# Successive Substitutions in a Minibinder against the Sporulation Protein YqfC

The target was the sporulation protein YqfC from Eubacteriales, possibly as a single domain of the full protein.

Target sequence: MKKNKTKNILIKSIKKGLTEGIELPNEIVLNIPLITIIGKNKIVIENFKNIVQYSNENIKVNTSCGIFEIVGKSLFLKELNKNKILIKGILKQFEFM

Starting minibinder sequence: MKELKERLEKALEKLEALVKNSKDSKELREQYENFSRLYEMYSRKSPEAGEADLNEIFFHARKLFQIKEIMRKQGIEVDD

Modelled complex:
């Protein structure tokens, strides 16, 4: 049952295991996060959605691939724009939650 | 903490004026680094303790990027 007009196809494509949320042809999440770790003191995250937790020991960033968690010491957000974050500090651990 | 926020805001105002009116790359780098240093000090305050506003942190982080990009287009590079 995949027939549909353009809007109905987009809505119907939402199924268990499909892209989450409302699926749109040009709005399917095309912005895969690019995460660049530079030494042990800088992380650049591109194509993020929003920051969900911020402290000098723990920063969590929402992305299309899940929440990316950064654990460290003296972390701070050095630069920010709509789709790029530069974090500096002493980096100890990172993972997708 | 009020003193640090006031110094941060004054440093930003000075830097924004210099970016618009100056071709002195050495002075621009020095003022960018001064702004960046004050922002780093400010951002290390805990938002949960009410010492720093998270919105202020995001605002100044955006300014750092924005001004860095303007300076880069003028041929002036700064390190992160």
């Amino acid at each position: 049952m995949k027939k549909n007009k353009t809007k109905n196809i987009l809505i119907k494509s939402i199924k268990k295991g499909l892209t989450e949320g409302i699926e749109l042809p040009n709005e399917i999440v095309l912005n895969i996060p690019l995460i660049t770790i530079i030494g042990k003191n800088k992380i650049v995250i591109e194509n993020f959605k929003n920051i969900v937790q911020y402290s000098n020991e723990n920063i969590k960033v929402n992305t299309s691939c899940g929440i990316f968690e950064i654990v460290g010491k003296s972390l701070f957000l050095k630069e920010l724009n709509k789709n790029k974050i530069l974090i500096k500090g002493i980096l100890k651990q990172f993972e997708f939650m | 903490m009020k003193e640090l926020k006031e110094r941060l805001e004054k440093a930003l105002e000075k830097l924004e004026a210099l970016v618009k009116n100056s071709k002195d790359s050495k002075e621009l780098r020095e003022q960018y680094e001064n702004f960046s240093r004050l922002y780093e000090m400010y951002s290390r305050k805990s938002p949960e303790a009410g010492e720093a506003d998270l919105n202020e942190i995001f605002f100044h982080a955006r300014k750092l990027f924005q001004i860095k990009e303007i300076m880069r287009k003028q041929g002036i590079e700064v390190d992160d």

All structures and all changes in binding described here came from a computational model that scores predicted interfaces; none was measured.

## E40D

Substitution E40D, in helix 2 of the binder, was predicted to impair binding severely, and the starting design was kept. Glu40 had rested against the target's Phe76. The shorter Asp40 still did so, and it also reached the target's Lys78, forming a salt bridge. Elsewhere, the binder's Pro47 gained contact with the target's Tyr54, while the binder's Tyr39 lost its contact with Phe76. A new pairing of opposite charges would normally be expected to help, so the contacts do not account for the size of the loss. The displaced Tyr39 may be part of it.

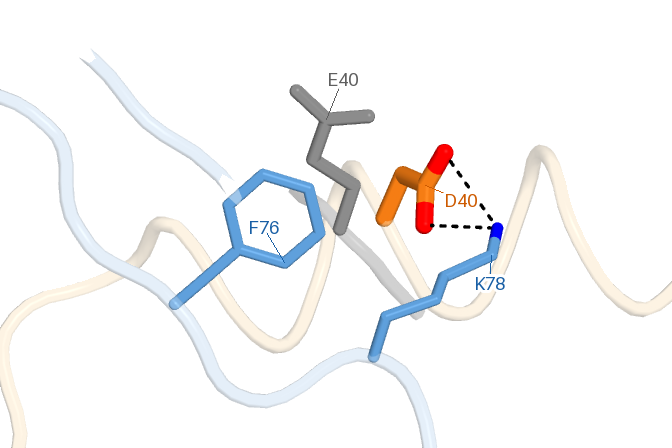
Close-up of E40D, with the old side chain in gray, the new one in orange and the target's Phe76 and Lys78 in blue. These views use one predicted model apiece and draw its polar contacts as dashes; the description keeps to bonds found in a majority of the models.

## A61M

Substitution A61M, in helix 3 of the binder, was strongly disfavored by the calculation, so the starting design still stood. Ala61 had fitted closely against the target's Leu77 and Glu79, and its backbone had hydrogen-bonded with the backbone of the target's Leu80. Met61 could not be placed with any confidence, so its contacts cannot be compared in detail. The likely reason is size: methionine is much bulkier than alanine, and this part of the interface was already close-packed.

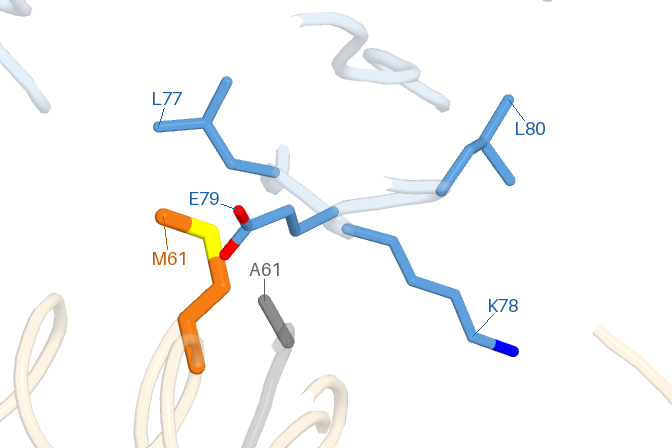
Close-up of A61M beside the target's Leu77, Lys78, Glu79 and Leu80.

## K68L

Substitution K68L, also in helix 3, was expected to reduce affinity by a large margin and was not carried forward. Lys68 had formed a salt bridge with the target's Glu79. Leu68 made only marginal contact with that residue. Three other binder residues also lost contacts: Tyr39 with the target's Phe76, Ala61 with Glu79, and Leu64 with Lys78. The probable cause was the loss of a positive charge facing a negative one, since leucine offers an acidic side chain no comparable partner.

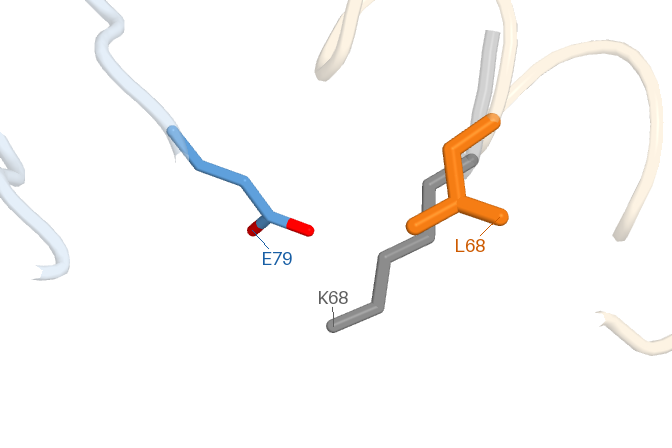
Close-up of K68L beside the target's Glu79.

## L64K

Substitution L64K, in helix 3, was predicted to be tolerated, with no real change in binding, and the starting design remained the reference. Leu64 had lain against the target's Lys78, whereas Lys64 scarcely met it. The surroundings shifted as well. The binder's Glu40 formed a salt bridge with Lys78, the backbone of Ser43 hydrogen-bonded to the target's Tyr54, and Pro47 also reached Tyr54. Against this, Tyr39 lost its contacts with the target's Phe76 and Leu77, and Ala61 lost its contact with Leu77. These gains and losses may have roughly cancelled.

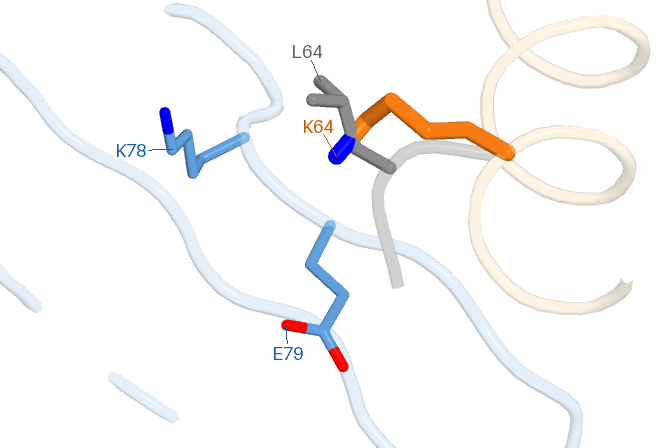
Close-up of L64K beside the target's Lys78 and Glu79.

## R44I

Substitution R44I, in helix 2, was predicted to improve binding, and the variant became the best design so far. Arg44 had rested against the target's Ser74. Ile44 kept that contact and added one with the target's Phe76. The gain plausibly came from replacing a charged side chain with a hydrophobic one beside an aromatic residue. All the variants that follow therefore carried Ile44, until a further change is stated.

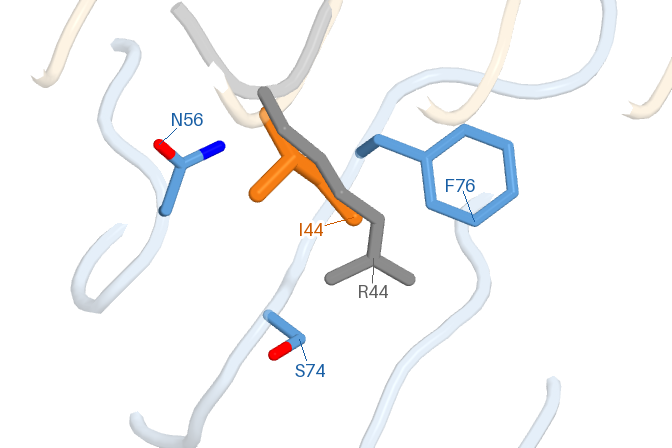
Close-up of R44I beside the target's Asn56, Ser74 and Phe76.

## A61I

Substitution A61I was predicted to be highly damaging, and the Ile44 design was retained. At this position in helix 3, Ala61 had touched the target's Leu77 and Glu79 and shared a backbone hydrogen bond with Leu80. Ile61 touched Lys78, Glu79 and Leu80 instead, but the backbone hydrogen bond was gone. The binder's Ser43 and Glu48 gained contacts with the target's Tyr54 and Asn56, while Arg62, Leu64 and Asp80 each lost one. As with methionine, the larger side chain probably crowded the site, here at the cost of the backbone pairing.

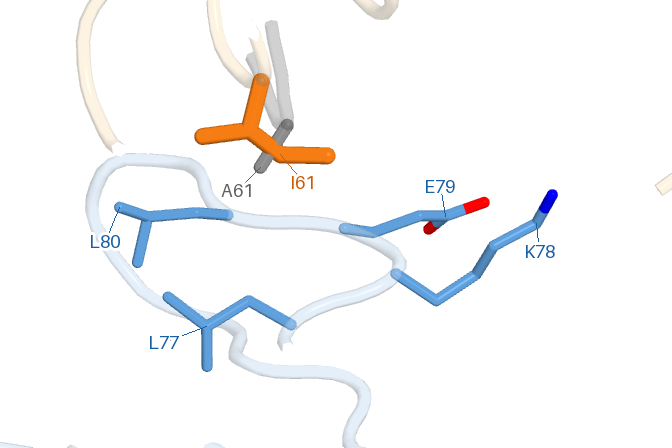
Close-up of A61I beside the target's Leu77, Lys78, Glu79 and Leu80.

## L54W and D80W

Substitutions L54W, in helix 3, and D80W, in the loop at the binder's C-terminus, were made together, and the pair was predicted to diminish binding greatly. The best design so far was unchanged. Trp54 kept the contact that Leu54 had made with the target's Tyr54. The contacts changed more at position 80. Asp80 had touched the target's Leu86 and hydrogen-bonded through its backbone to Lys88, despite sitting near the like-charged Glu79. Trp80 lay against Ile38, Val44 and Leu86, and its backbone hydrogen-bonded to Lys42 instead. The contacts do not explain so large a loss, and neither substitution can be blamed on its own.

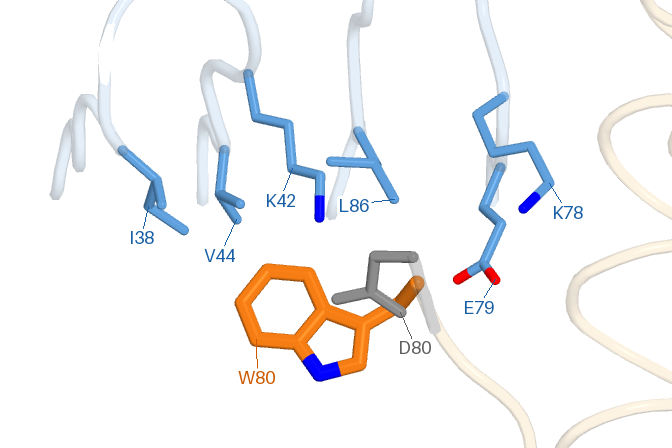
Close-up of D80W beside the target's Ile38, Lys42, Val44, Lys78, Glu79 and Leu86.

## L64K in the Ile44 design

Substitution L64K was made again, this time with Ile44 present, and it was predicted to impair binding plainly. The variant was set aside. Lys64 now formed a hydrogen bond to the backbone of the target's Lys78, but it also brought two positive charges close together. The binder's Glu40 again formed a salt bridge with Lys78, yet Ala61 lost both its contact with Glu79 and its backbone hydrogen bond with Leu80. Repulsion between the two lysines is a reasonable explanation. The same substitution had made no real difference in the starting design, so its effect appeared to depend on the background.

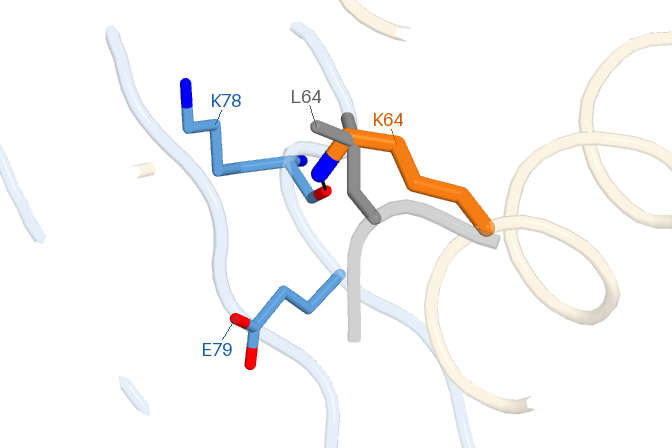
Close-up of L64K in the Ile44 design, beside the target's Lys78 and Glu79.

## S36P

Substitution S36P, in helix 2, was strongly disfavored by the calculation and was not retained. Ser36 had hydrogen-bonded to the target's Lys78 in the starting design, but in the best design so far it made only slight contact there. Pro36 could not be positioned reliably. Little was at stake in direct contacts, so the damage more likely arose within the binder: proline is poorly suited to the interior of a helix.

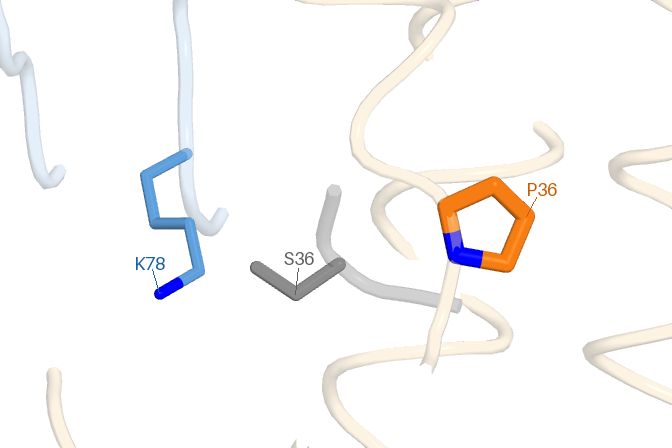
Close-up of S36P near the target's Lys78, with the variant laid onto the earlier design's pose.

## Y32H and R62E

Substitutions Y32H, in helix 2, and R62E, in helix 3, were made together and left predicted binding essentially unchanged, so the Ile44 design stayed in place. Tyr32 had grazed the target's Glu79, and His32 held no lasting contact with the target. Arg62 had lain against the target's Leu80, a contact that Glu62 reduced to a touch. Both side chains seemed to sit at the margin of the interface, although a paired test could hide small opposing effects.

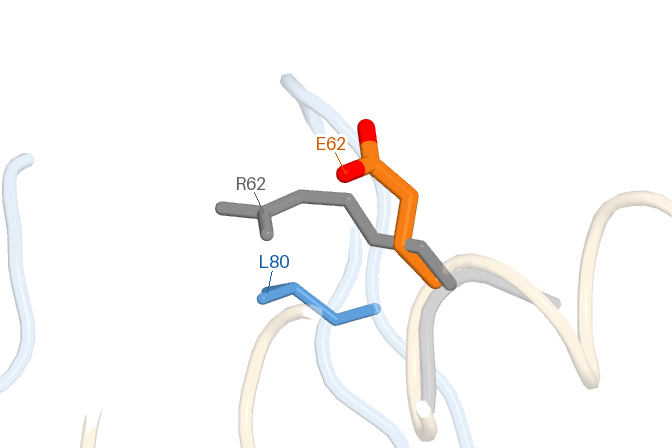
Close-up of R62E beside the target's Leu80.

## P47A

Substitution P47A, in helix 2, was expected to enhance affinity, and the variant became the best design so far. Pro47 had brushed the target's Asn56, and Ala47 did no more than that. The one contact gained was at Ser43 of the binder, which hydrogen-bonded to the target's Tyr54. Since position 47 itself gained nothing, the benefit may have come from the helix, which alanine suits better than proline. Later variants carried both Ile44 and Ala47, unless changed again.

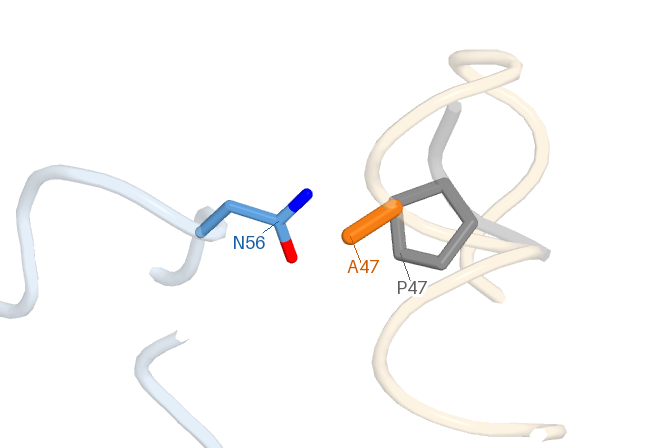
Close-up of P47A beside the target's Asn56.

## A61L

Substitution A61L was predicted to be severely damaging, and the best design so far was kept. Leu61 touched more of the target than Ala61 had, reaching Leu77, Lys78, Glu79 and Leu80, but the backbone hydrogen bond with Leu80 was lost. The binder's Leu64 also lost its contact with Lys78, and Asp80 lost its contacts with Leu86 and Lys88. The salt bridge gained by Glu40 with Lys78 did not compensate. Once more, a bulkier side chain probably disturbed a close-fitting part of the interface.

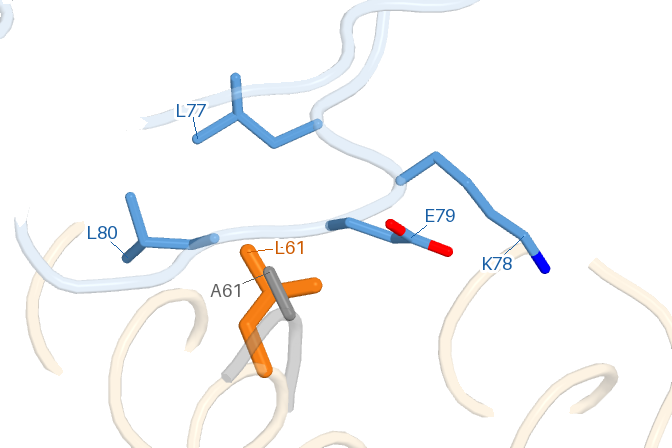
Close-up of A61L beside the target's Leu77, Lys78, Glu79 and Leu80.

## L64Y

Substitution L64Y, in helix 3, was predicted to diminish binding by a large amount and was discarded. Leu64 had rested against the target's Lys78. Tyr64 kept that contact, added a hydrogen bond to Lys78, and extended to Glu79. Nearby, Ser43 of the binder gained contact with the target's Phe76, and Ile44 with Ser74. On contacts alone this variant looked richer than its parent, so they do not explain the result.

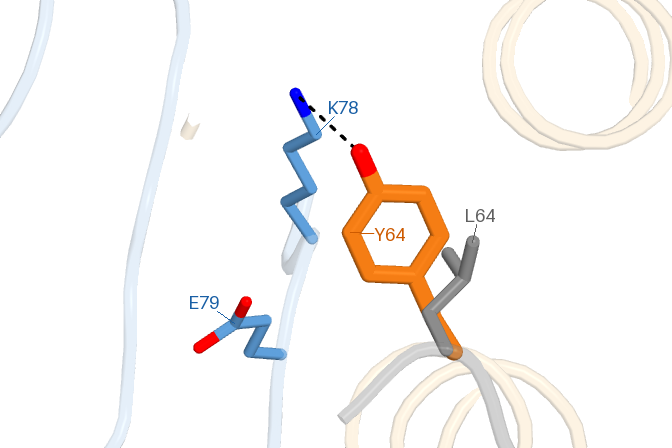
Close-up of L64Y beside the target's Lys78 and Glu79.

## F58Y and L64M

Substitutions F58Y and L64M, both in helix 3, were made together and were predicted to be tolerated, with no meaningful change. The best design so far was not replaced. Tyr58 held the same three target residues as Phe58 had: Ile51, Leu77 and Leu80. Met64 likewise stayed against Lys78, as Leu64 had. Both exchanges were conservative, one between aromatic side chains and the other between flexible hydrophobic ones, which fits the neutral outcome.

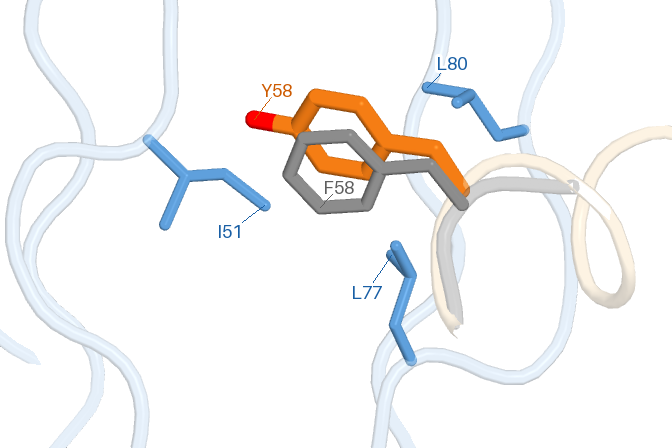
Close-up of F58Y beside the target's Ile51, Leu77 and Leu80.

## D79Q

Substitution D79Q, in the C-terminal loop, was rated neutral by the calculation and was not carried forward. Asp79 had made only slight contact with the target's Lys78, and Gln79 did the same. Removing the negative charge therefore appeared to cost little, probably because the side chain was hardly engaged in the first place.

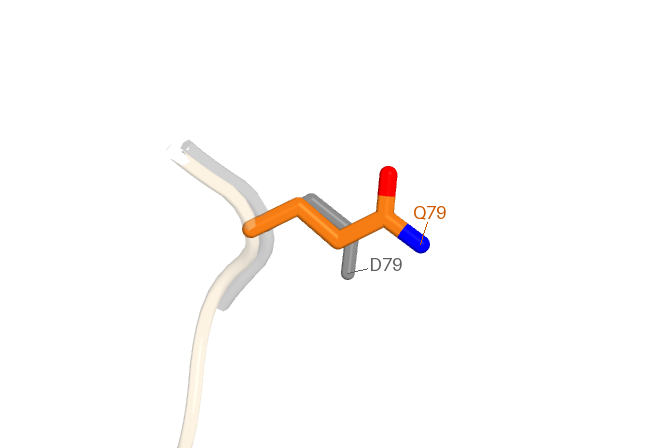
Close-up of D79Q, where no target residue lies close enough to be drawn.

## F65W

Substitution F65W, in helix 3, was expected to leave affinity about where it was, and Phe65 was retained. In the best design so far, Phe65 lay against the target's Asn81. Trp65 kept this contact and added one with Glu79. The extra contact brought no predicted benefit, perhaps because neither target residue is hydrophobic and so gives a larger aromatic surface little to bury against.

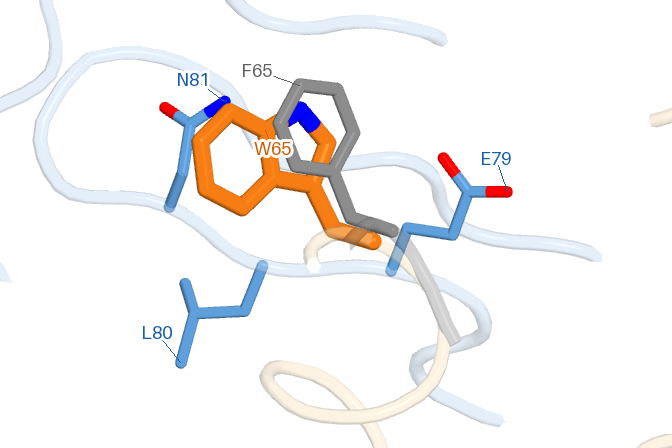
Close-up of F65W beside the target's Glu79, Leu80 and Asn81.

## F65I

Substitution F65I, at the same position, was also predicted to be tolerated without a real gain or loss, and Phe65 again remained. Ile65 touched Glu79 and Asn81, just as Trp65 had. An aromatic ring thus seemed unnecessary here: a smaller, aliphatic side chain served equally well in the calculation.

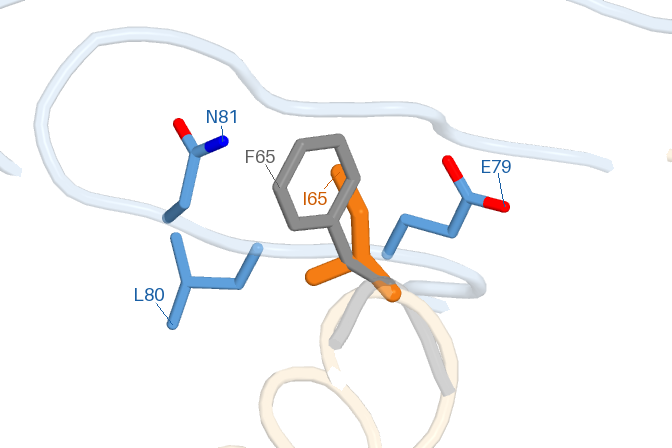
Close-up of F65I beside the target's Glu79, Leu80 and Asn81.

## Y39H and A47F

Substitutions Y39H and A47F, both in helix 2, were made together and were predicted to be advantageous. The variant became the best design so far. Tyr39 had touched the target's Phe76, Leu77 and Lys78 and hydrogen-bonded to the backbone of Leu77; His39 kept only the hydrogen bond. Ala47 had barely met Asn56, whereas Phe47 lay against Tyr54, Ser55 and Asn56. The binder's Phe58 also gained contact with Tyr54, and Ser43 with Phe76, although Ser43 lost its hydrogen bond to Tyr54, Ile44 its contact with Phe76, and Ile57 its contact with Leu77. The new aromatic contact with Tyr54 is a plausible source of the gain, but the two substitutions were not separated.

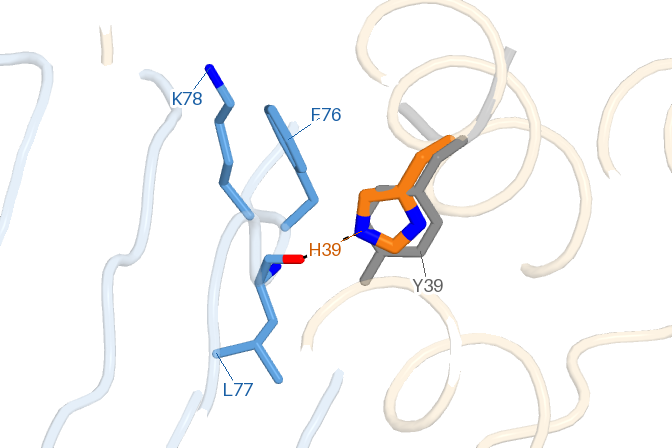
Close-up of Y39H beside the target's Phe76, Leu77 and Lys78.

## The final design

The last variant was the best overall. It differed from the starting design by Y39H, R44I and P47F, and its predicted binding was far better.

Final minibinder sequence: MKELKERLEKALEKLEALVKNSKDSKELREQYENFSRLHEMYSIKSFEAGEADLNEIFFHARKLFQIKEIMRKQGIEVDD

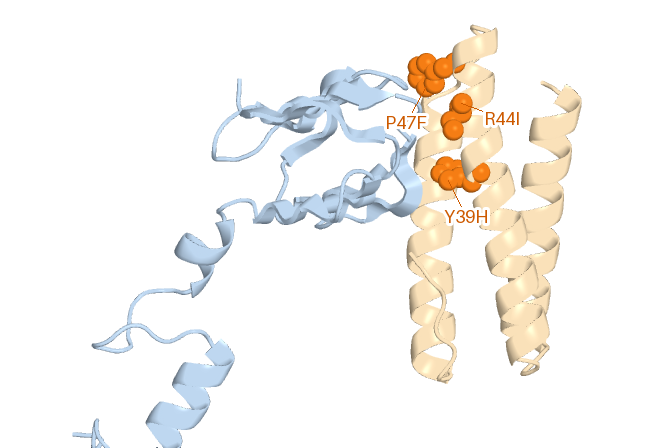
The whole final complex, with the target in pale blue, the binder in pale orange and the side chains that differ from the start as orange spheres.

## What this target wants from a binder

The predictions favor a binder that lays two helices against the target's strand residues 76 to 81 and the neighboring Tyr54.

In helix 3, position 61 should stay small. Methionine, isoleucine and leucine were all predicted to be highly damaging there, and alanine allows the backbone pairing with the target's Leu80. Position 68 should carry a positive charge to meet Glu79. Position 64 suits a flexible hydrophobic side chain beside Lys78: lysine ranged from neutral to harmful, tyrosine was strongly disfavored, and methionine was tolerated, though tested only alongside F58Y. Position 58 accepts phenylalanine and, in that same pair, tyrosine, facing Ile51, Leu77 and Leu80. Position 65 is permissive.

In helix 2, the calculation favors isoleucine over arginine at position 44 and alanine over proline at position 47. Phenylalanine at 47 looks better still, but it was tested only together with histidine at 39. Glutamate is preferred to aspartate at position 40, for reasons the contacts leave unclear. Proline is best avoided at position 36.

Tryptophan at positions 54 and 80 together should also be avoided, although which one does the harm is unknown. The margins, at positions 32, 62 and 79, appear to matter little. More contact did not reliably mean better predicted binding: close fit and matched charge were the safer guides.